Biochemist: The target is protein-disulfide isomerase from Marinifilaceae, possibly one domain of it, with this sequence: MKKIFITLLAIIATTTLFAQDDYQGSLLKNGDQIPNFSVLTLDGNEFVISDLKGKVVLINFFATWCGPCMKELPEVESQLWPKFKNENFAMISIGREHTKEQLLEFNKKKGFTFPIAPDSKREVYAKFASQYIPRNFIVDKTGKIIWQGVGFNQKELDHMMKVIQENL
The starting binder is an antibody Fv, a heavy chain (HC) and a light chain (LC): VH: EVQLVESGGVLVKPGGSLKLSCAASGFIFRVEVLSWVRQTPEKRLEWVATIYGRGDKTYYTDDVKGRFTVSRDNARNNLFLQMSHLRSEDTGIYYCSRDHTDGPKGFWGRGTTLTVSS VL: DIQMTQSPTSLSVSVGETVTITCRISENAGQFLAWYQQKEGKSPQLLVYAVEFLADGVPSRFSGSGSGTQYSLKINSLQSEDFGNYYCQHTLVNSLTFGGGTKVEIK

Computed backbone of the complex, before any changes:
């Protein structure tokens, strides 16, 4: 009786932790090392995640057809990017399933100044998640994921900026 | 153009087995989360099963666990629902759907009708 | 288990009236809520995604709103083509639960 009860408690605890991580479509947990990737920004610069150790990094995934993303990115431009762009910080916004040409046309209209890159085949996004955008990962100076989230509201943005600030 | 075409729905006796298919085109199949949803004769919509792009994670509504298996063939862009121990309450129109709920296009097939009756 | 309660179950309304359909969910849905319209003989069609965003081709007389455990679909100045069944859905993958539906009939 005691041995069976102890075994059941251990299984339940493990199941609970695992189930919590799966429901928002993330393939990664806080504490995981960031997957390696590189992308080419619209300005022709290479963004190589492994070269950014020593900096806090924000990785943002969006699409131009995503309503919540179109609410998020103007606030990133007005609130987040100006606060941190000259700090020990880097960011990249990755357009899931968009070509460079599509994102160039999009940004002619929007005028965002943070780095943007295409992920036309969804190959970078697929390392991070299977569902849902907008999606954000904050990576500390050692390359470890310290925060992630899906969706957008002002409270989430404030929390992201607090996490970035506290880890610079 | 996105297309989802369900097939395999027929009349089956209680306790029987059946495999439904969904042929997909017009999107990158191997990365999409796909679901089976059924509509009862009373017009209720009921989620049945979901499978992730790699096929390594599956989710089921409670009353089909152990009886239904969702699977996919990413080489041929097919989604499947293997059903066993069918009951009369499994009667309905079965749709496959692509989850694109963070964007302006949801996409459901036209459905295939399963009837479970003596 | 996630519980979804959709109300009213049915409505009989005249063209030009304003309709509100409510969906209550047993836990905070966040942005994971959608609305569908189903016309007779057709599959369900996405109407609203992420609580408030209109799907392609949906007229501006439709609007979604809500937060937490309560969400609404509003139809301003209902048109004759708006009759049919309406469903809310919790869109998080561990749920995907639908509301019971609302039949909207033209008087």
């Amino acid at each position: 009786m005691k041995k069976i009860f102890i075994t059941l408690l251990a299984i339940i605890a493990t199941t609970t932790l695992f189930a919590q991580d799966d429901y928002q479509g993330s393939l990664l947990k806080n504490g995981d090392q960031i997957p390696n990737f590189s992308v080419l920004t619209l300005d022709g610069n290479e963004f190589v995640i492994s070269d950014l150790k020593g900096k806090v990094v924000l990785i943002n995934f969006f699409a131009t057809w995503c309503g919540p993303c179109m609410k998020e990115l103007p606030e990133v431009e007005s609130q987040l990017w100006p606060k941190f762009k000259n700090e020990n910080f880097a960011m990249i916004s990755i357009g899931r399933e968009h070509t460079k040409e599509q994102l160039l046309e999009f940004n002619k209209k929007k005028g965002f100044t943070f780095p943007i890159a295409p992920d036309s085949k969804r190959e970078v996004y697929a390392k991070f998640a299977s569902q849902y955008i907008p999606r954000n990962f904050i990576v500390d100076k050692t390359g470890k994921i310290i925060w992630q989230g899906v969706g957008f509201n002002q409270k989430e943005l404030d929390h992201m900026m607090k996490v970035i600030q506290e880890n610079l | 153009e996105v297309q989802l075409v369900e097939s395999g729905g027929v009349l089956v006796k209680p306790g029987g087995s059946l495999k439904l298919s969904c042929a997909a085109s017009g999107f990158i199949f191997r990365v999409e989360v796909l679901s089976w949803v059924r509509q009862t004769p009373e017009k209720r919509l009921e989620w049945v099963a979901t499978i992730y792009g790699r096929g390594d994670k599956t989710y089921y509504t409670d009353d089909v666990k152990g009886r239904f298996t969702v699977s996919r063939d990413n080489a041929r862009n097919n989604l499947f629902l293997q059903m066993s121990h069918l009951r009369s309450e499994d009667t309905g129109i079965y749709y496959c759907s692509r989850d694109h709920t963070d964007g302006p296009k949801g996409f459901w097939g036209r459905g295939t009708t399963l009837t479970v009756s003596s | 288990d996630i519980q979804m309660t959709q109300s009213p179950t049915s409505l009989s309304v005249s063209v030009g009236e304003t309709v509100t359909i409510t969906c209550r969910i047993s836990e905070n849905a966040g942005q994971f809520l959608a609305w569908y319209q189903q016309k007779e003989g057709k599959s369900p069609q996405l109407l609203v995604y992420a609580v408030e965003f209109l799907a392609d081709g949906v007229p501006s007389r439709f609007s979604g709103s809500g937060s937490g455990t309560q969400y609404s679909l509003k139809i301003n100045s209902l048109q004759s083509e708006d009759f049919g069944n309406y469903y809310c859905q919790h869109t998080l993958v561990n749920s995907l639960t639908f509301g019971g539906g609302t039949k909207v009939e033209i008087k």
Numbering is sequential along each chain shown. Where does the antibody sit?

Structural biologist: On a surface built mostly from target loops: Asp21 to Gln24, Trp65 and Cys66, Arg122, and Ser130 to Ile133, with the helix residues Gly67, Pro68 and Lys71 alongside. LC covers the helix, and HC covers Arg122 and Ser130. Everything here, structures and outcomes alike, is a model's prediction: plausible, but not tested by experiment.

Biochemist: Take a design with three substitutions: HC isoleucine 28 to valine, LC tyrosine 49 to threonine and LC phenylalanine 53 to tyrosine. What changes?

Structural biologist: HC Ile28 has no steady target contact. LC Tyr49 hydrogen-bonds to the backbone of the target's Gly67, and LC Phe53, in CDR-L2, lies against Gly67, Pro68 and Lys71. The design is computed to be strongly unfavorable, so the starting design remains the running best. Thr49 touches nothing steadily, and Tyr53 keeps only Gly67. Threonine is probably too short to replace tyrosine 49, though the three effects can't be separated.

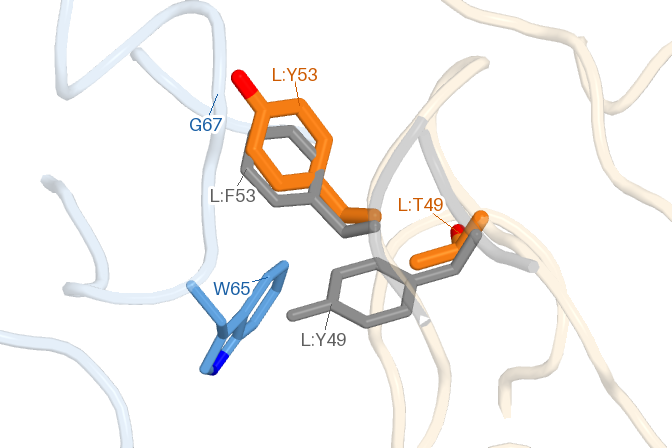
LC phenylalanine 53 to tyrosine and LC tyrosine 49 to threonine near target Trp65 and Gly67, with old side chains gray, new ones orange and target residues blue. These views use one predicted model apiece and draw its polar contacts as dashes; only those that persist from model to model count as bonds in the text.

Biochemist: Now HC aspartate 102 to glutamine, LC phenylalanine 53 to valine and LC leucine 92 to valine, together.

Structural biologist: HC Asp102, in CDR-H3, rests on the target's Tyr132 and Ile133 and hydrogen-bonds to the Ile133 backbone. LC Phe53 covers the helix, and LC Leu92, in CDR-L3, meets Tyr23, Gln24 and Tyr132. The substitutions are expected to hurt badly, and the running best is unchanged. The model finds no reliable placement, so new contacts can't be read. One plausible factor is that valine offers less surface than either phenylalanine or leucine.

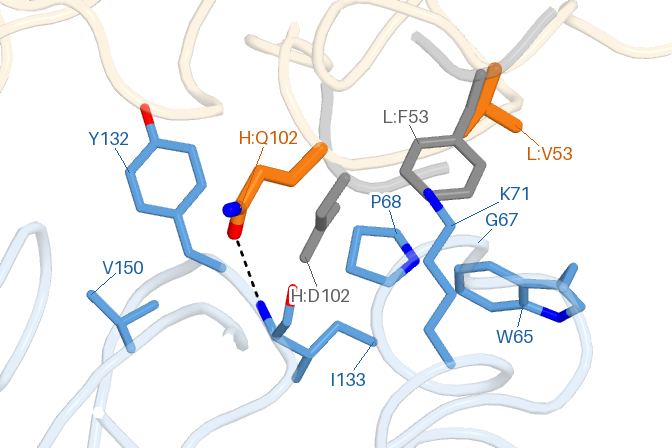
HC aspartate 102 to glutamine and LC phenylalanine 53 to valine, with target Trp65, Gly67, Pro68, Lys71, Tyr132, Ile133 and Val150.

Biochemist: What about HC tyrosine 52 to serine and HC lysine 57 to asparagine, again with LC phenylalanine 53 to valine?

Structural biologist: Both HC residues are in CDR-H2. Tyr52 rests on the target's Ser130 and hydrogen-bonds to the Asp22 backbone, while Lys57 forms a salt bridge with Asp22. LC Phe53 is still on the helix. The predicted effect is strongly negative, and the running best stands. Again the placement is too uncertain to show new contacts. Asparagine has no charge to pair with Asp22, which may contribute, but the blame can't be divided.

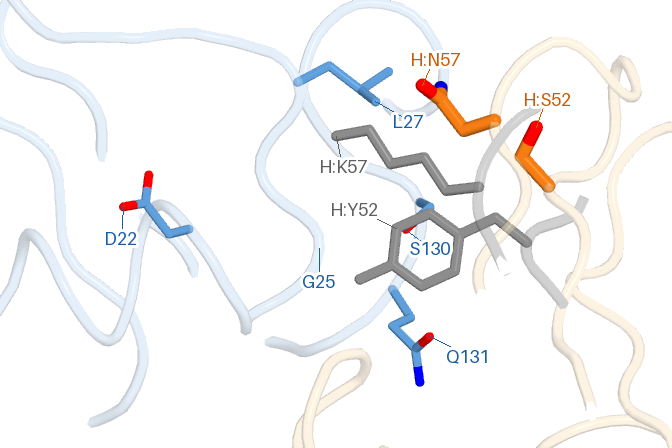
HC tyrosine 52 to serine and HC lysine 57 to asparagine, with target Asp22, Gly25, Leu27, Ser130 and Gln131.

Biochemist: Next, HC leucine 34 to methionine, HC histidine 100 to glutamate and HC aspartate 102 to leucine.

Structural biologist: HC Leu34 makes no steady target contact, and His100 only grazes the target's Arg96. Asp102 has its contacts with Tyr132 and Ile133. Predicted affinity decreases sharply, and the running best is retained. With no trustworthy pose, the contacts don't explain why. Glutamate opposite Arg96 looks sensible on charge alone, so the result is a caution against judging a substitution by one pairing.

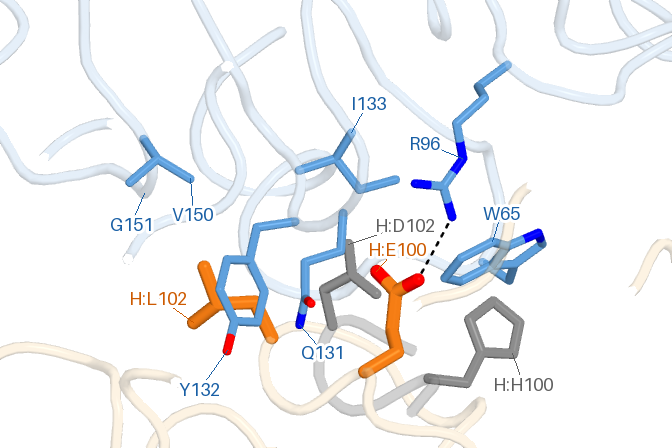
HC aspartate 102 to leucine and HC histidine 100 to glutamate, with target Trp65, Arg96, Gln131, Tyr132, Ile133, Val150 and Gly151.

Biochemist: Consider three neighbors in CDR-L3: LC threonine 91 to alanine, LC leucine 92 to lysine and LC valine 93 to glycine.

Structural biologist: Thr91 and Val93 each make a backbone hydrogen bond to the target's Tyr132. Leu92 packs against Tyr23, Gln24 and Tyr132, and Val93 also touches Tyr23. The modelled interface improves, and this design becomes the running best. Ala91 now makes its backbone hydrogen bond to Gln24, which Lys92 and Gly93 only brush. LC Phe32 gains Gln24 and HC Tyr52 gains Leu27, while contacts with Tyr23 disappear. Smaller side chains at 91 and 93 may let the loop settle differently, but the three substitutions arrive as a set.

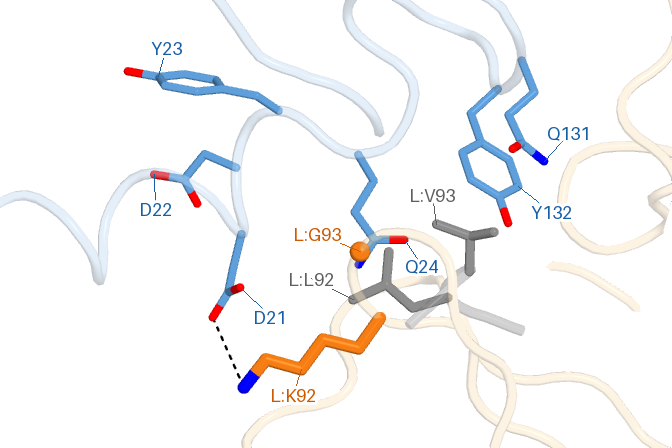
LC leucine 92 to lysine and LC valine 93 to glycine, with target Asp21, Asp22, Tyr23, Gln24, Gln131 and Tyr132.

Biochemist: On that background, try HC tyrosine 52 to arginine with HC aspartate 99 to glutamate.

Structural biologist: HC Tyr52 now packs on the target's Leu27 and Ser130, and HC Asp99, in CDR-H3, lies against Tyr132. The pair is computed to be neutral, so the running best is kept. Arg52 has only light contact with Leu27 and Ser130, while Glu99 hydrogen-bonds to Gln131 and Tyr132. The new polar contacts may offset the weaker packing.

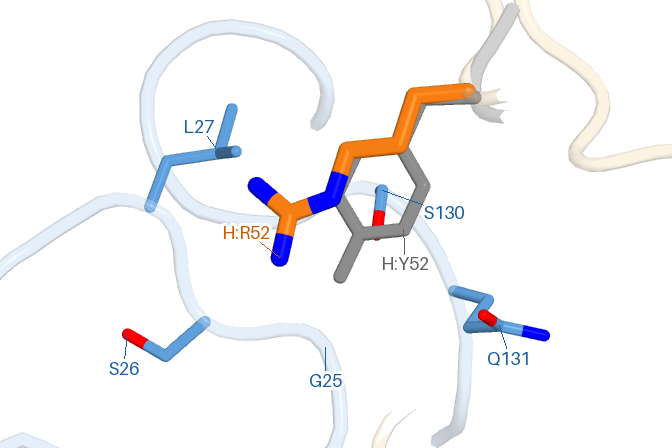
HC tyrosine 52 to arginine, with target Gly25, Ser26, Leu27, Ser130 and Gln131.

Biochemist: And HC tyrosine 52 to asparagine, HC aspartate 102 to leucine and LC alanine 91 to serine?

Structural biologist: Tyr52 has the same two neighbors. HC Asp102 now forms a salt bridge with the target's Arg96, hydrogen-bonds to the Tyr132 backbone and packs on Tyr132 and Ile133. LC Ala91 has its backbone bond to Gln24. Predicted affinity barely moves, and the running best is not replaced. Asn52 loses steady contact, Leu102 keeps Tyr132, and Ser91 touches Gln24 and Tyr132 only lightly. Leucine's nonpolar packing on Tyr132 may partly make up for the lost polar contacts.

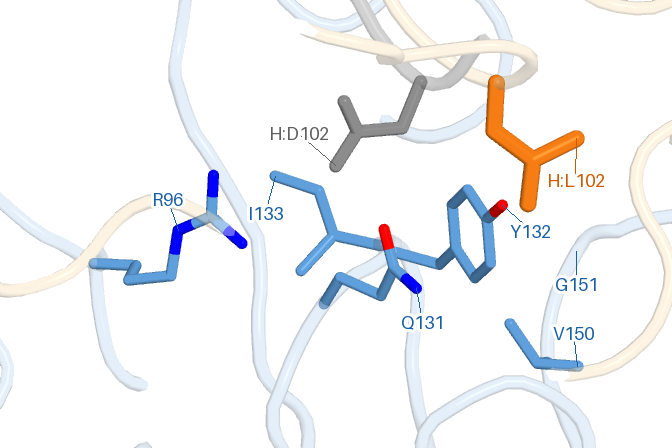
HC aspartate 102 to leucine, with target Arg96, Gln131, Tyr132, Ile133, Val150 and Gly151.

Biochemist: Two LC glutamates come next: glutamate 27 to lysine and glutamate 52 to leucine.

Structural biologist: LC Glu27, in CDR-L1, has no steady target contact, whereas LC Glu52, in CDR-L2, forms a salt bridge with the target's Lys71. The predicted effect is about nil, leaving the running best in place. Lys27 still touches nothing steadily, and uncharged Leu52 loses the salt bridge. HC Arg30 gains one with Glu123, which may compensate.

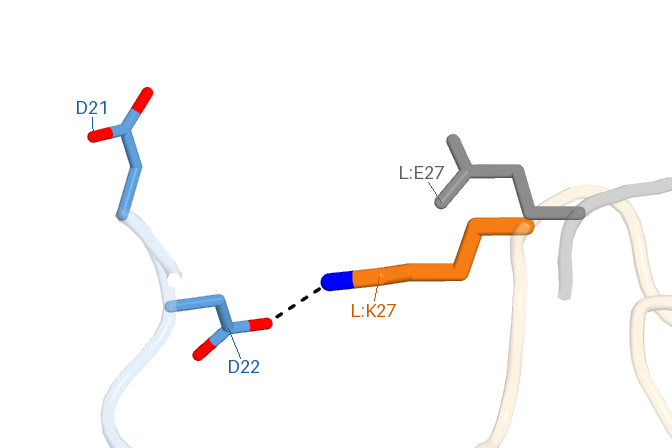
LC glutamate 27 to lysine, with target Asp21 and Asp22.

Biochemist: Then HC valine 33 to glutamine with LC glutamine 31 to phenylalanine.

Structural biologist: HC Val33, in CDR-H1, packs on the target's Ser130 and Gln131. LC Gln31, in CDR-L1, packs on Pro68 and Gly151 and hydrogen-bonds to the Phe152 backbone. Together the substitutions are computed to be unfavorable, and the running best holds. Gln33 keeps its packing and adds hydrogen bonds to Ser130 and Gln131. Phe31 packs on Val150 and Gly151 but, lacking a polar side-chain group, loses the bond to Phe152, a likely part of the cost.

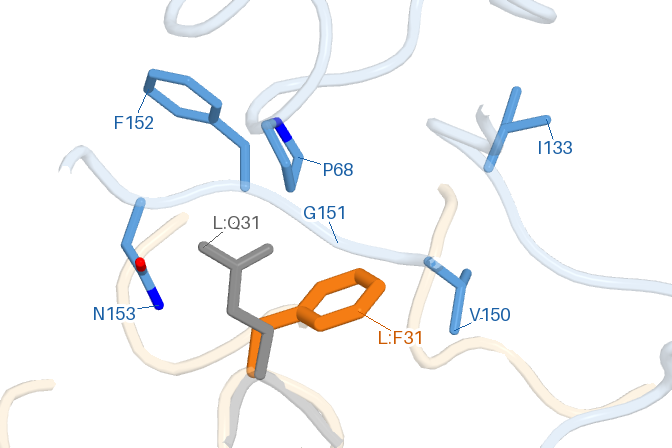
LC glutamine 31 to phenylalanine, with target Pro68, Ile133, Val150, Gly151, Phe152 and Asn153.

Biochemist: Back to CDR-H2, with HC tyrosine 52 to serine and HC glycine 53 to proline.

Structural biologist: Tyr52 still packs on the target's Leu27 and Ser130, while Gly53 has no steady contact. The pair is expected to help, and this design becomes the running best. Ser52 touches nothing steadily, but Pro53 now packs on Ser130. Proline probably supplies nonpolar surface that glycine lacks, although the model doesn't test it alone.

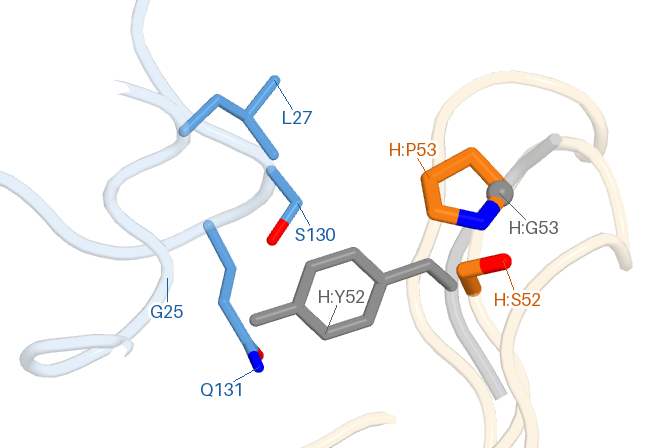
HC tyrosine 52 to serine and HC glycine 53 to proline, with target Gly25, Leu27, Ser130 and Gln131.

Biochemist: What follows from HC valine 33 to glutamine, LC phenylalanine 32 to threonine and LC asparagine 94 to isoleucine?

Structural biologist: HC Val33 packs on the target's Ser130 and Gln131. LC Phe32, in CDR-L1, lies against Gln24, Tyr132 and Val150, and LC Asn94 just reaches Gln131. The modelled interface deteriorates markedly, so the running best carries on. Gln33 hydrogen-bonds to Ser130 and Gln131, Thr32 keeps only Tyr132, and Ile94 grazes Asp21. The whole antibody also shifts. Threonine is smaller and not aromatic, so it probably fills the Phe32 site poorly.

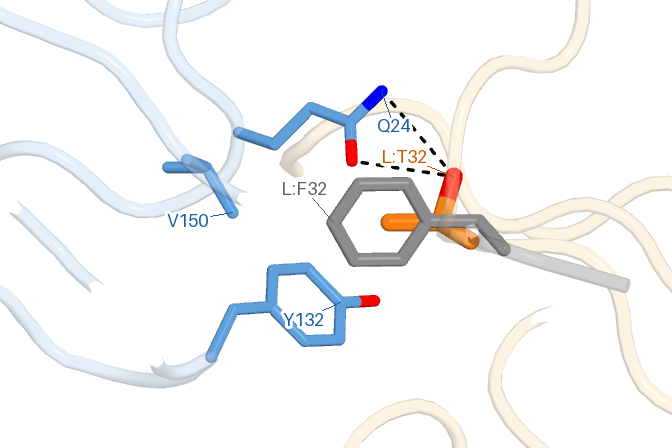
LC phenylalanine 32 to threonine, with target Gln24, Tyr132 and Val150.

Biochemist: Now HC aspartate 99 to valine, LC phenylalanine 32 to serine and LC glycine 93 to tyrosine.

Structural biologist: HC Asp99 packs on and hydrogen-bonds to the target's Tyr132. LC Phe32 has its three neighbors, and LC Gly93 makes a backbone hydrogen bond to Gln24. The substitutions are computed to be highly unfavorable, and the running best survives. Val99 has no steady contact, Ser32 only skims Gln24, and Tyr93 packs on Tyr23 without the backbone bond. Small, polar serine likely replaces little of phenylalanine's packing.

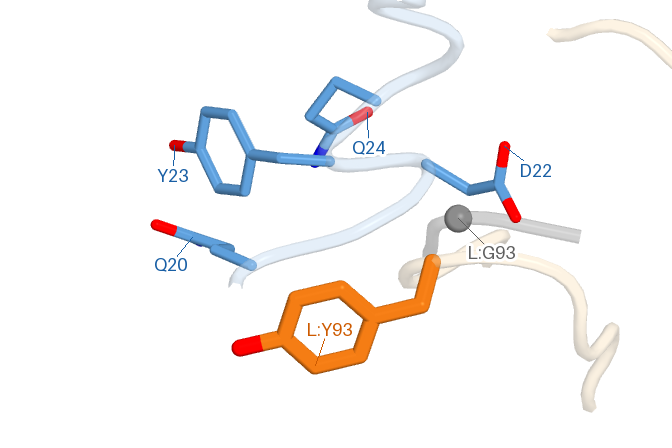
LC glycine 93 to tyrosine, with target Gln20, Asp22, Tyr23 and Gln24.

Biochemist: Try HC valine 31 to asparagine, HC histidine 100 to glutamate and HC aspartate 102 to leucine.

Structural biologist: HC Val31, in CDR-H1, packs on the target's Arg122 and makes a backbone hydrogen bond to it. His100 has no steady contact. Asp102 packs on Tyr132 and hydrogen-bonds to the Ile133 backbone. Predicted affinity increases, and this design becomes the running best. Asn31 keeps both Arg122 contacts and adds a hydrogen bond to Glu97, Glu100 forms a salt bridge with Arg96, and Leu102 still packs on Tyr132. The new opposite-charge pair probably helps. Glu100 and Leu102 also appeared in the failed design with Met34, so background or partners seem to matter.

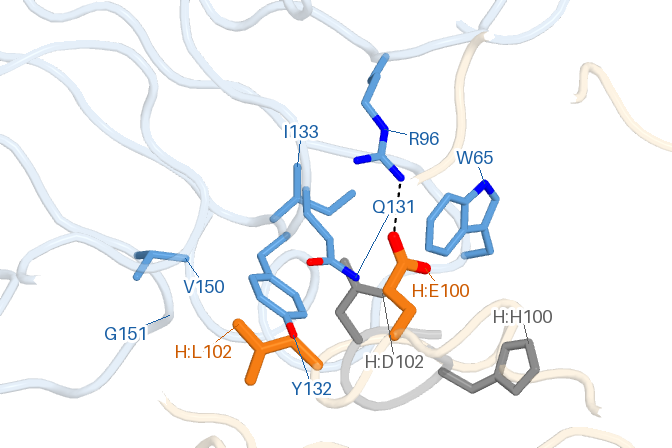
HC aspartate 102 to leucine and HC histidine 100 to glutamate, with target Trp65, Arg96, Gln131, Tyr132, Ile133, Val150 and Gly151.

Biochemist: Then two LC phenylalanines: phenylalanine 32 to threonine and phenylalanine 53 to asparagine.

Structural biologist: Phe32 touches the target's Gln24, Tyr132 and Val150, and Phe53 covers Gly67, Pro68 and Lys71. The predicted effect is strongly negative, and the running best is untouched. Thr32 retains only Gln24, and Asn53 only Pro68. Both replacements are smaller and more polar, which likely costs packing at each site.

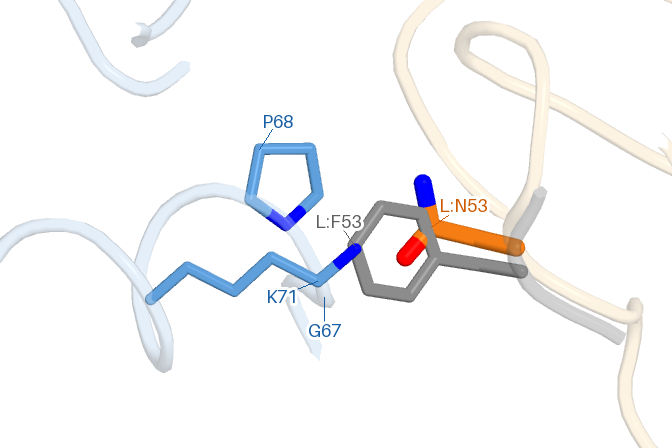
LC phenylalanine 53 to asparagine, with target Gly67, Pro68 and Lys71.

Biochemist: How about HC asparagine 31 to tyrosine with LC glycine 93 to valine?

Structural biologist: HC Asn31 hydrogen-bonds to the target's Glu97 and holds Arg122 through packing and a backbone bond. LC Gly93 has its backbone bond to Gln24. The pair is expected to hurt, and the running best stays put. Tyr31 packs on Arg122 and Ala126 but loses both hydrogen bonds, and Val93 barely meets Gln24. Added bulk may disturb these close polar contacts.

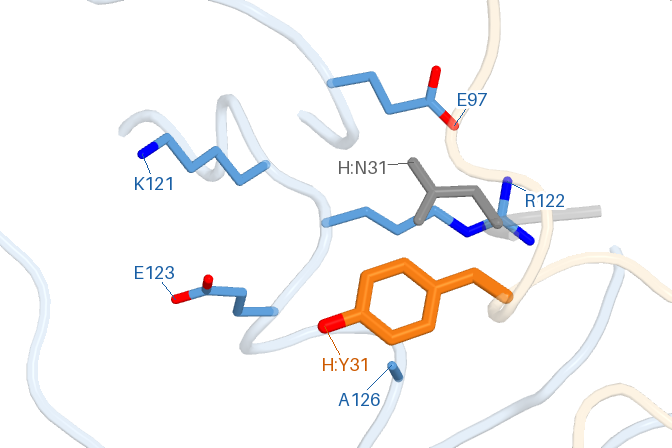
HC asparagine 31 to tyrosine, with target Glu97, Lys121, Arg122, Glu123 and Ala126.

Biochemist: Next, HC glutamate 100 to tyrosine, HC threonine 101 to phenylalanine and LC lysine 92 to leucine.

Structural biologist: HC Glu100 holds its salt bridge with the target's Arg96. HC Thr101 lightly touches Tyr132, as LC Lys92 does Gln24. The modelled interface deteriorates, so the running best is kept. Tyr100 packs on Trp65 and hydrogen-bonds to Arg96, Phe101 packs on Tyr132, and Leu92 has no steady contact. Uncharged tyrosine can't replace the salt bridge, a probable share of the loss despite the extra aromatic packing.

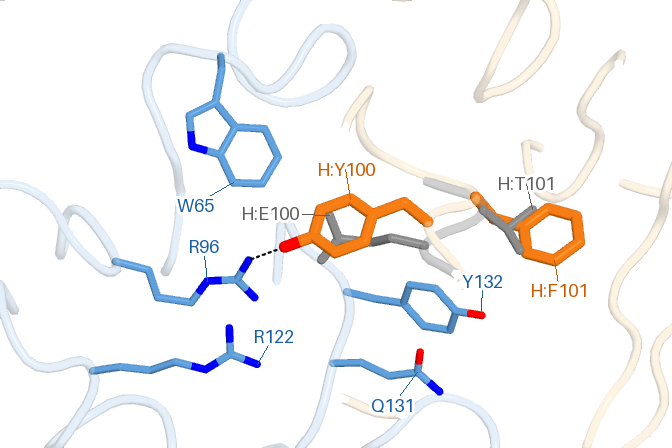
HC glutamate 100 to tyrosine and HC threonine 101 to phenylalanine, with target Trp65, Arg96, Arg122, Gln131 and Tyr132.

Biochemist: And HC asparagine 31 to aspartate, HC aspartate 99 to arginine and HC proline 104 to phenylalanine?

Structural biologist: Asn31 bonds to the target's Glu97 and Arg122, Asp99 makes a backbone hydrogen bond to Gln131, and Pro104 packs on Trp65. The substitutions are computed to be severely unfavorable, and the running best remains. Asp31 keeps Arg122 but loses Glu97, Arg99 hydrogen-bonds to Tyr132 instead, and Phe104 still packs on Trp65. A negative charge at 31 is probably unwelcome near Glu97.

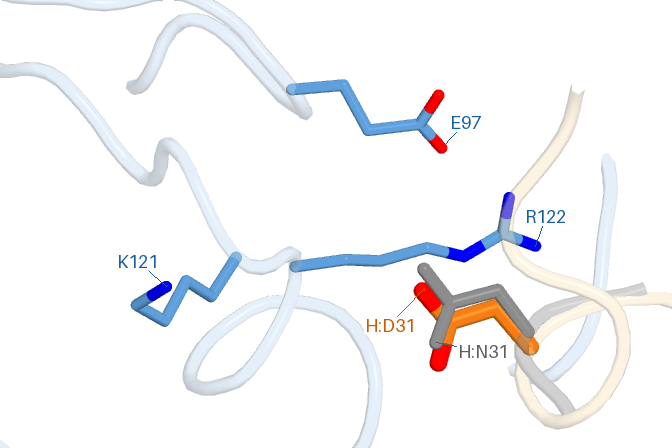
HC asparagine 31 to aspartate, with target Glu97, Lys121 and Arg122.

Biochemist: Which design ends up best overall, and what does this target want?

Structural biologist: The best is the one that brought in Asn31, Glu100 and Leu102 on HC, and it is predicted to be far better than the start: VH: EVQLVESGGVLVKPGGSLKLSCAASGFIFRNEVLSWVRQTPEKRLEWVATISPRGDKTYYTDDVKGRFTVSRDNARNNLFLQMSHLRSEDTGIYYCSRDETLGPKGFWGRGTTLTVSS VL: DIQMTQSPTSLSVSVGETVTITCRISENAGQFLAWYQQKEGKSPQLLVYAVEFLADGVPSRFSGSGSGTQYSLKINSLQSEDFGNYYCQHAKGNSLTFGGGTKVEIK
It also carries HC Ser52 and Pro53, and LC Ala91, Lys92 and Gly93.

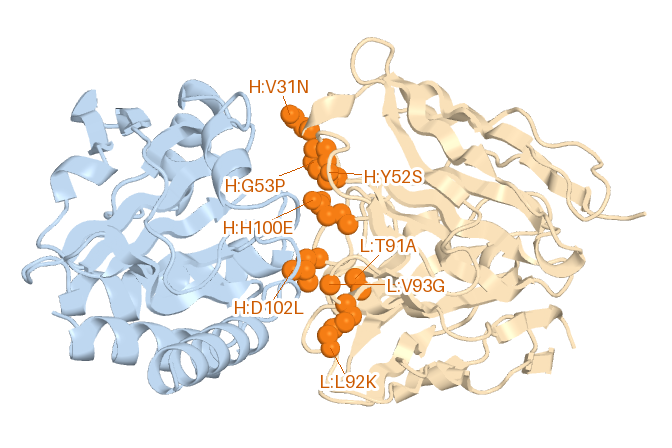
The whole final complex, with the target pale blue, the binder pale orange, and side chains that differ from the start shown as orange spheres.

Biochemist: So what would you tell someone designing against this site?

Structural biologist: The predictions favor keeping large aromatics at LC 32 and 53. Phe32 serves Gln24, Tyr132 and Val150, and Phe53 serves Gly67, Pro68 and Lys71. Every design that replaced either one fell sharply, though always with other substitutions. LC Tyr49, bonded to the Gly67 backbone, also looks worth keeping.

In CDR-L3, small residues at 91 and 93 suit the backbone bonds to Gln24, and tyrosine or valine at 93 appeared only in losing designs. On HC, position 31 favors a neutral polar asparagine between Glu97 and Arg122, rather than tyrosine or aspartate. Position 100 favors an acid facing Arg96, but only in the later background. Position 99 tolerates either acid, while valine and arginine there came with large losses. At 102, leucine can work against Tyr132, depending on its companions.

HC 52 is more forgiving, and proline at 53 may help by packing on Ser130. LC Glu52's salt bridge with Lys71 seems dispensable. Avoid trading aromatic packing for small polar groups, and don't assume an added hydrogen bond pays: HC Gln33 gained two, yet both designs with it were predicted to be worse. Since most substitutions came in groups, these remain leads for testing.